# Side-chain changes in a minibinder against a DUF7661 domain-containing protein

The target was a DUF7661 domain-containing protein from Pseudomonadota.

Target sequence: MQELRFNIFGTLIAICGIPGAWRAFYLGAEGKRRPADFIVPDDISADALCEYLADLFHEEATPRNNTATQITAPACQP

Starting binder sequence: SEEEARIIREFLEEMIRLLEAVEAAGASEEARRRYKRIAREKGEEYIGGFESPEAYLILALLGRRNFSVKVLLKMLRWLLRRL

Here is the predicted structure of the unmutated complex.
């Protein structure tokens, strides 16, 4: 299973694994991973990840960063 | 079970109320440590033997060492809405 990346109101998040075994990370400079302080529930499918993250973080939206999107394939792979 | 779900819901409601109070008071390091101690003790007492996925997730969340009060509160509220 691949790494899925999201831009959630300006916060870059990586989700790795498969449903039931998701691992979440915040992405910093140059894609450096830090373990996230949230958990993805077992029943969230890959298709629902962006909506879940947007719901979880909706209060972080700002006028400058008001979108939540899945980032297409990264320019370089980990 | 239905009884376990009710107990989990009541526990979540209490943990959310306490965490809201911590946030409202400025989320000092001392208040956060006290909350984690209380949450761990009550979690083990009330839901520690439950085998449901919800109980497991709650205990995992409350057991994390480094947490943002806002993120934990979002997680607990999200869970309560699913119960």
């Amino acid at each position: 299973m691949q790494e899925l990346r999201f831009n959630i109101f300006g916060t870059l998040i990586a989700i790795c694994g498969i449903p039931g075994a998701w691992r979440a990370f915040y992405l910093g400079a140059e894609g450096k991973r830090r373990p996230a302080d949230f958990i993805v529930p077992d029943d969230i499918s890959a298709d629902a990840l962006c909506e879940y993250l947007a719901d979880l973080f909706h209060e972080e939206a700002t006028p400058r960063n008001n979108t939540a999107t899945q980032i297409t394939a990264p320019a370089c792979q980990p | 079970s239905e009884e376990e779900a009710r107990i989990i819901r009541e526990f979540l409601e209490e943990m959310i109320r306490l965490l809201e109070a911590v946030e409202a008071a400025g989320a000092s390091e001392e208040a956060r440590r006290r909350y984690k101690r209380i949450a761990r003790e009550k979690g083990e007492e009330y839901i520690g033997g439950f085998e449901s996925p919800e109980a497991y997730l709650i205990l995992a969340l409350l057991g994390r060492r480094n947490f943002s009060v806002k993120v934990l509160l979002k997680m607990l509220r999200w869970l309560l809405r699913r119960l």

All structures and binding effects described here were predicted by computation, and none was measured.

## R64M and R82K

The predicted outcome of R64M with R82K for engagement of the target was a loss. In a binder loop, R64 had donated a hydrogen bond to the backbone of target A36 and rested against target D37 and I39, while R82 in helix 4 had formed a salt bridge with target D43. The mutant could not be placed reliably on the target. Methionine cannot donate that hydrogen bond, but its effect could not be separated from that of the lysine.

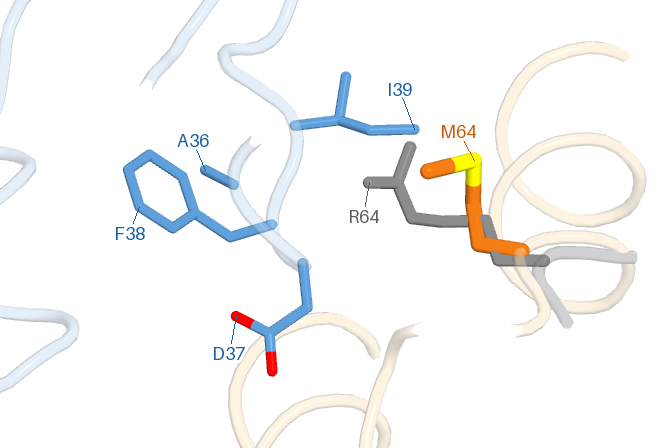
R64M overlaid on the parent pose near target A36, D37 and I39, with the old side chain gray, the new one orange and target residues blue. These views use one predicted model apiece and draw its polar contacts as dashes; the text counts only contacts that most of the models share.

## K74R

In the computational screen, K74R was predicted to weaken binding. Binder K74, in helix 4, had lain against target L56 and paired with target E59. Although arginine preserved the charge, no dependable binding mode emerged, and the contacts did not explain the loss.

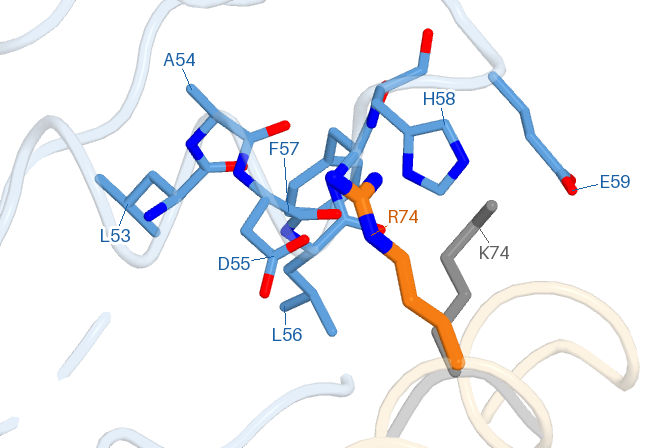
K74R overlaid on the parent pose near target D55, L56 and E59.

## L57F and V71M

For L57F with V71M, the predicted outcome was a gain of affinity. In helix 3, binder F57 covered target I39 and P41 as leucine had, but with a broader side chain. In helix 4, M71 kept valine's contacts with target D37 and F38 and also reached target F57. Binder R82 meanwhile switched its salt bridge from target D43 to D55. Fuller hydrophobic packing probably helped, although neither change was tested alone. This mutant became the parent sequence.

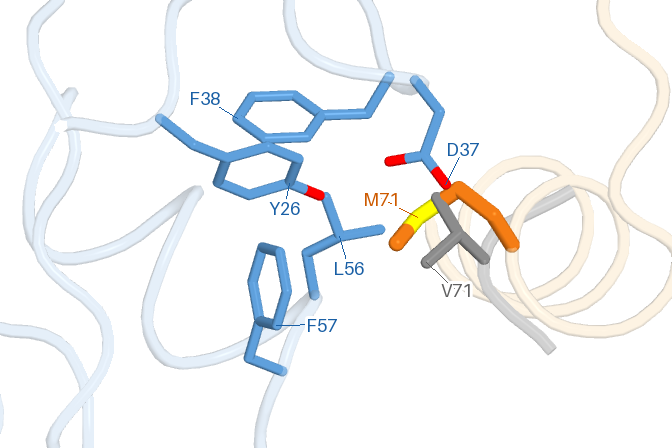
V71M beside target D37, F38 and F57.

## M71Q

The modelled effect of M71Q on binding, judged against the parent sequence, was a large reduction. Methionine had touched target D37 and the rings of target F38 and F57, whereas glutamine left the complex poorly defined. The two side chains are similar in length, which suggested that a polar amide was ill suited to this aromatic patch.

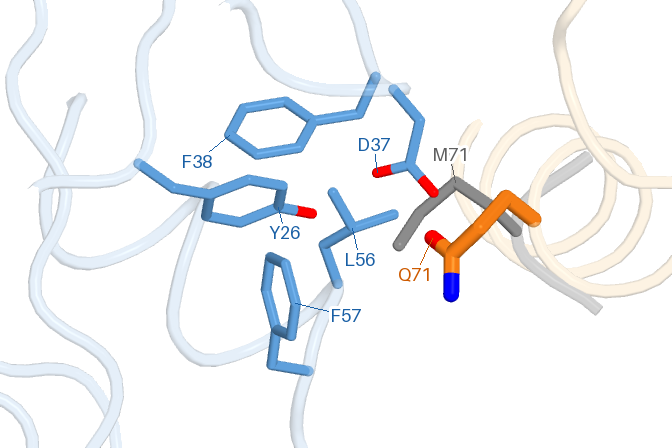
M71Q overlaid on the parent pose near target D37, F38 and F57.

## F57G

Relative to the parent sequence, F57G seemed in the models to strongly disfavor complex formation. It removed the binder ring that had covered target I39 and P41, and no reliable placement remained. Besides giving up that packing, glycine may have loosened helix 3.

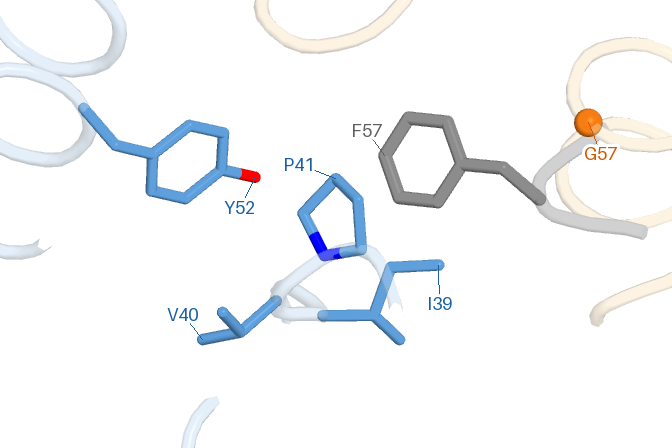
F57G beside target I39 and P41.

## F57D

The computed outcome of F57D for engagement of the target was a large loss, again without a well-defined complex. Aspartate would have put a charge against nonpolar target I39 and P41, on a loop that was already acidic. Together with the glycine mutant, this pointed to a need for hydrophobic bulk at binder position 57.

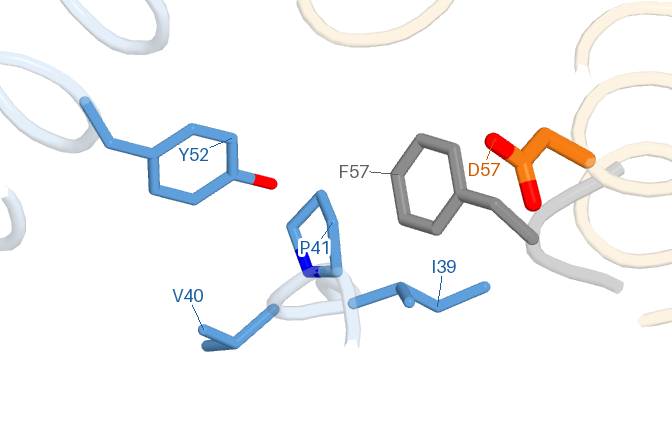
F57D beside target I39 and P41.

## K70E, K74F and M75A

The combination of K70E, K74F and M75A was predicted to weaken binding greatly. In the parent's helix 4, K70 had paired with target E60, K74 had paired with target E59 and E60 while touching L56, and M75 had nestled against target F38, I39 and L56. The mutant's position on the target was uncertain. Charge repulsion, lost salt bridges and a gap left by alanine were all plausible causes, but none was isolated.

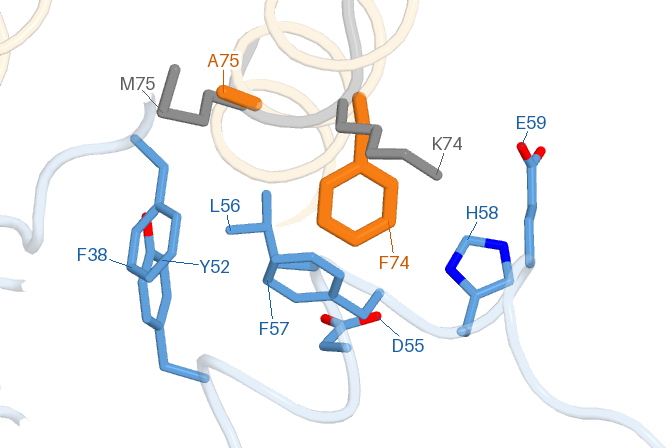
K74F and M75A overlaid on the parent pose near target F38, L56 and E59.

## K74R and M75Q

For K74R with M75Q, the prediction was a gain of affinity. Binder R74 retained lysine's contacts with target L56, E59 and E60. Binder Q75 still lay against target F38 and L56, but replaced methionine's packing against target I39 with hydrogen bonds to that residue's backbone and to target Y52. Binder M71 also came to touch target L56.

Because K74R alone had been unfavorable in the starting sequence, glutamine's hydrogen bonds were the likelier source of the gain, although the backgrounds differed. Both changes were carried forward.

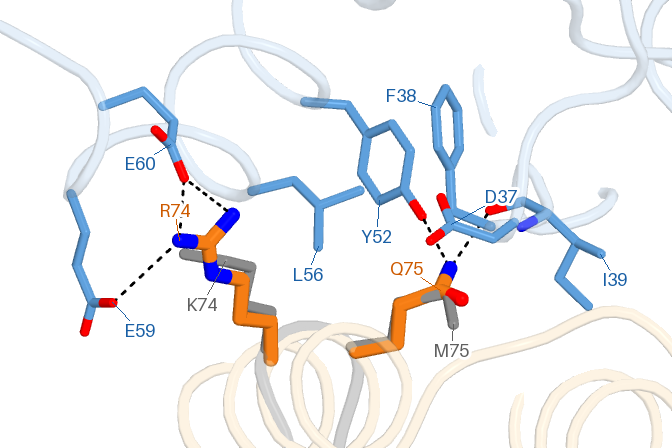
M75Q and K74R among target F38, I39, Y52, L56, E59 and E60.

## F57H

Judged against the parent sequence, the predicted effect of F57H on binding was a reduction. Histidine stayed against target P41 but lost target I39, and a new hydrogen bond from binder W78 to target D55 evidently did not compensate. A smaller, more polar ring appeared to replace phenylalanine only in part.

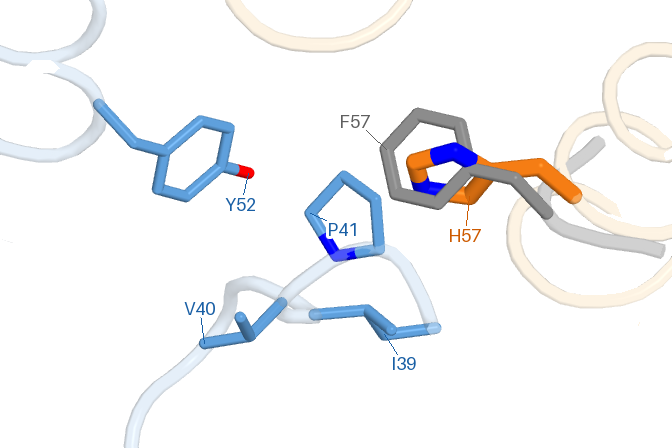
F57H beside target I39 and P41.

## L19A, V69P and M71V

Together, L19A, V69P and M71V seemed to strongly disfavor the modelled complex. Binder V71 still touched target D37 and F38 but fell short of target L56 and F57, and binder K70 lost its salt bridge with target E60. Binder positions 19 and 69 made no lasting target contact before or after, although alanine might have weakened packing around helix 1 and proline might have altered the start of helix 4. The shorter reach at position 71 was therefore only one possible cause.

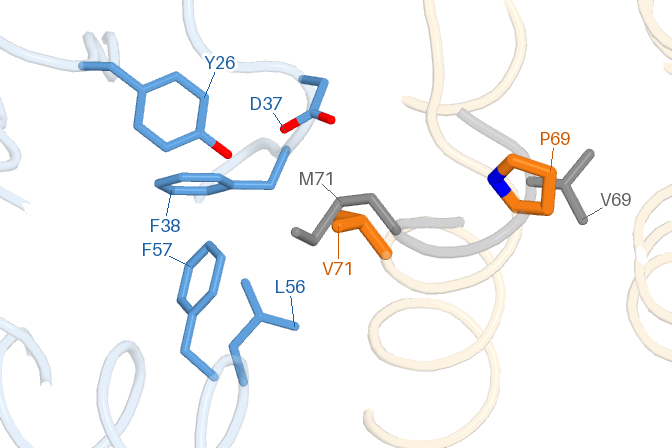
M71V and V69P with target D37, F38, L56 and F57.

## P53K and Q75I

The expected outcome of P53K with Q75I for target engagement was a large loss. Binder P53, in helix 3, had made no persistent contact, whereas Q75 had hydrogen-bonded to target Y52 and the backbone of target I39. No trustworthy complex was obtained. Isoleucine's side chain cannot make those bonds, which offered a likely explanation, though a contribution from the lysine could not be excluded.

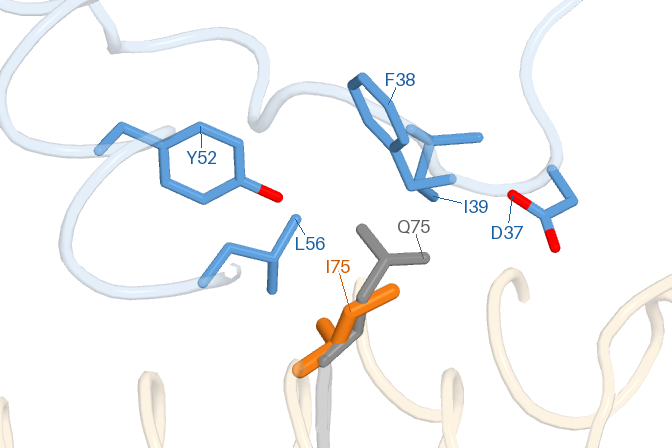
Q75I among target F38, I39, Y52 and L56.

## R64H

In the computational screen, R64H was predicted to strengthen binding. Histidine preserved the binder loop's hydrogen bond to the backbone of target A36 and its contact with target I39. It also touched target D37, which arginine no longer did in this parent. The compact ring may have fitted more closely against the target loop while still supplying a hydrogen bond. This mutant became the parent sequence.

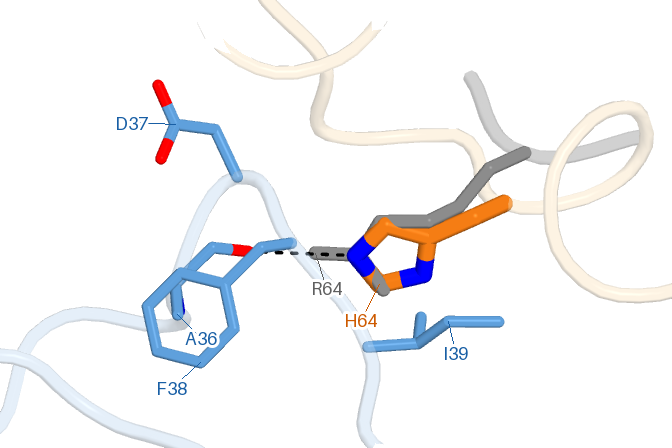
R64H beside target A36, D37 and I39.

## P53V

For P53V, the predicted outcome was essentially no change in affinity. Proline in binder helix 3 had only grazed target D43, whereas valine settled against it. Contact between a small hydrophobic group and an aspartate probably offered little, and the parent sequence was retained.

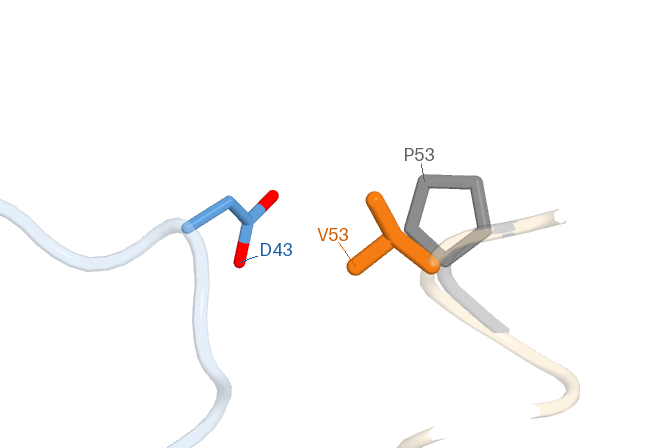
P53V beside target D43.

## H64R and Q75M

The computed effect of H64R with Q75M on binding was a large reduction. These reversions removed the histidine lying against target D37 and I39 and the glutamine bonded to target Y52 and the I39 backbone, and the binder could no longer be placed with confidence. The mutant differed only at position 75 from the earlier parent that first carried R74 and Q75, which had formed a defined complex. That comparison supported a role for glutamine, at least alongside R74.

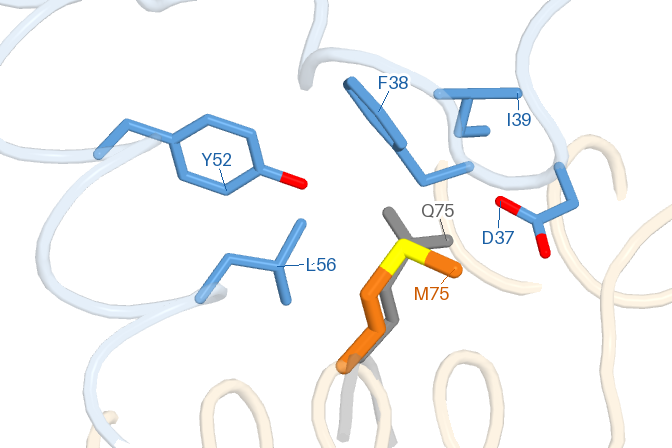
Q75M overlaid on the parent pose near target F38, I39, Y52 and L56.

## P53V, Y56R and L61V

Relative to the parent sequence, P53V, Y56R and L61V together seemed to favor the predicted complex. All lay in binder helix 3. Where tyrosine had made no lasting contact, R56 formed a salt bridge with target D42. Binder V53 rested against target D43, and V61 kept leucine's contact with target I39. Since P53V alone had been neutral, the salt bridge was the most evident explanation, but it was not separated from L61V. All three changes were carried forward.

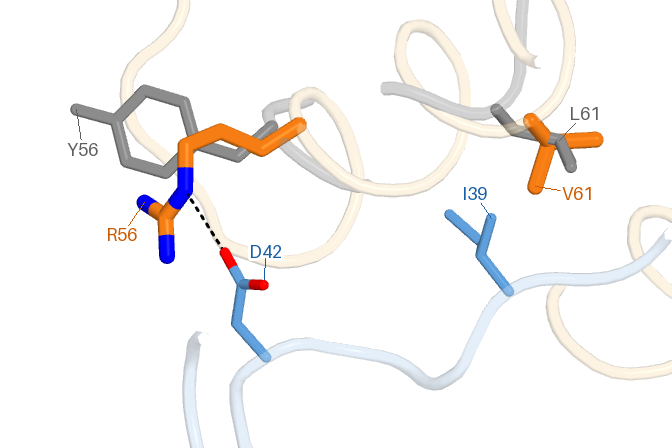
L61V and Y56R with target I39 and D42.

## R56M and F67L

R56M with F67L was predicted to weaken binding greatly. Binder M56 lost the salt bridge with target D42 and found no stable replacement. In the binder loop, L67 pressed against target D37, which phenylalanine had only brushed, but its neighbors gave way. Binder H64 lost its hydrogen bond to target A36 and its contact with target D37, and binder S68 lost its hydrogen bond to that aspartate. Both the missing charge and a rearranged loop may have contributed.

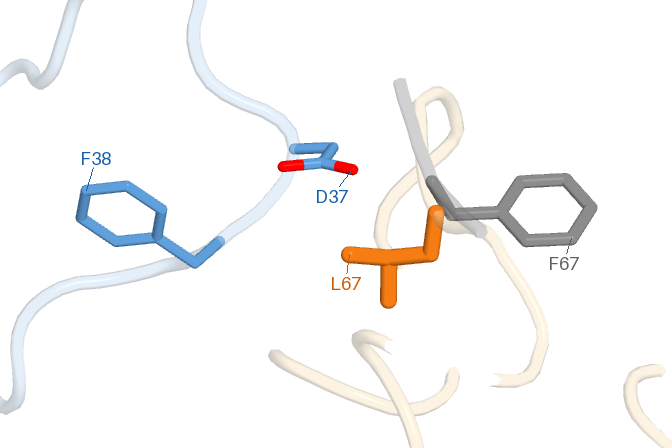
F67L beside target D37 and F38.

## R56K and R65D

For R56K with R65D, the predicted outcome was a loss of affinity. Despite its positive charge, binder K56 did not hold the salt bridge with target D42, perhaps for want of arginine's reach. Binder loop position 65 had no sustained target contact in either form, yet neighboring H64 lost its hydrogen bond to the backbone of target A36. An indirect effect on the loop was thus also possible, and neither change was kept.

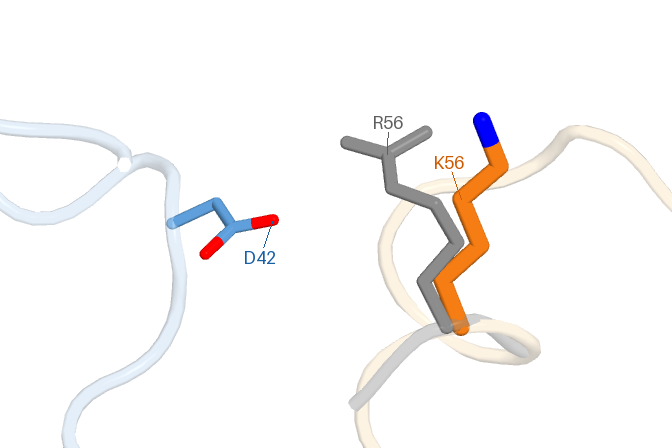
R56K beside target D42.

## The final design and the preferences of the target

The best design carried P53V, Y56R, L57F, L61V, R64H, V71M, K74R and M75Q. It had a confidently modelled interface and was predicted to bind far better than the starting sequence.

Final binder sequence: SEEEARIIREFLEEMIRLLEAVEAAGASEEARRRYKRIAREKGEEYIGGFESVEARFILAVLGHRNFSVKMLLRQLRWLLRRL

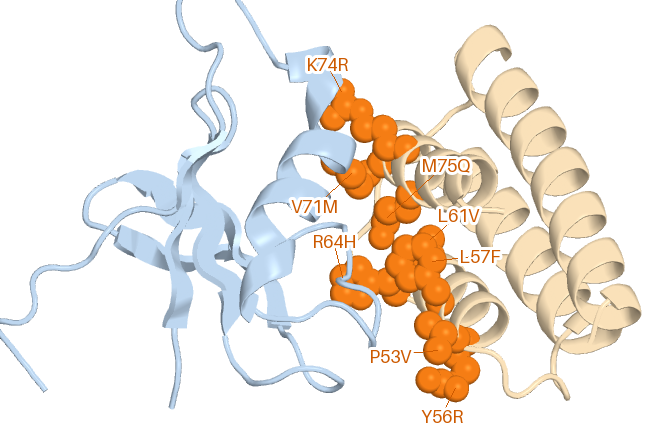
The final complex, with the target pale blue, the binder pale orange and side chains that differ from the start as orange spheres.

The predictions favored a hydrophobic center, with phenylalanine at binder position 57 over target I39 and P41, and methionine at 71 reaching target F38, L56 and F57. An aliphatic residue at binder position 61 met target I39, and binder W78, which was never varied, lay against target P41, Y52 and D55.

They also favored side chains that combined packing with hydrogen bonds to the target backbone: histidine at binder position 64 for target A36, and glutamine at 75 for target I39. Binder N66 and S68 added hydrogen bonds along target P35 to D37. Around this center, basic residues matched the target's acids, with binder R56 meeting target D42, K70 meeting target E60, and R74 meeting target E59 and E60. Arginine at 74 had shown no advantage over lysine on its own.

The predictions argued against glycine, aspartate or histidine at binder position 57 and glutamine at 71. With less certainty, because the changes came in combination, they also disfavored shortening residue 71, replacing Q75 with a hydrophobic residue, giving up the outer salt bridges, and altering the binder loop in ways that disturbed its hold on target A36 and D37.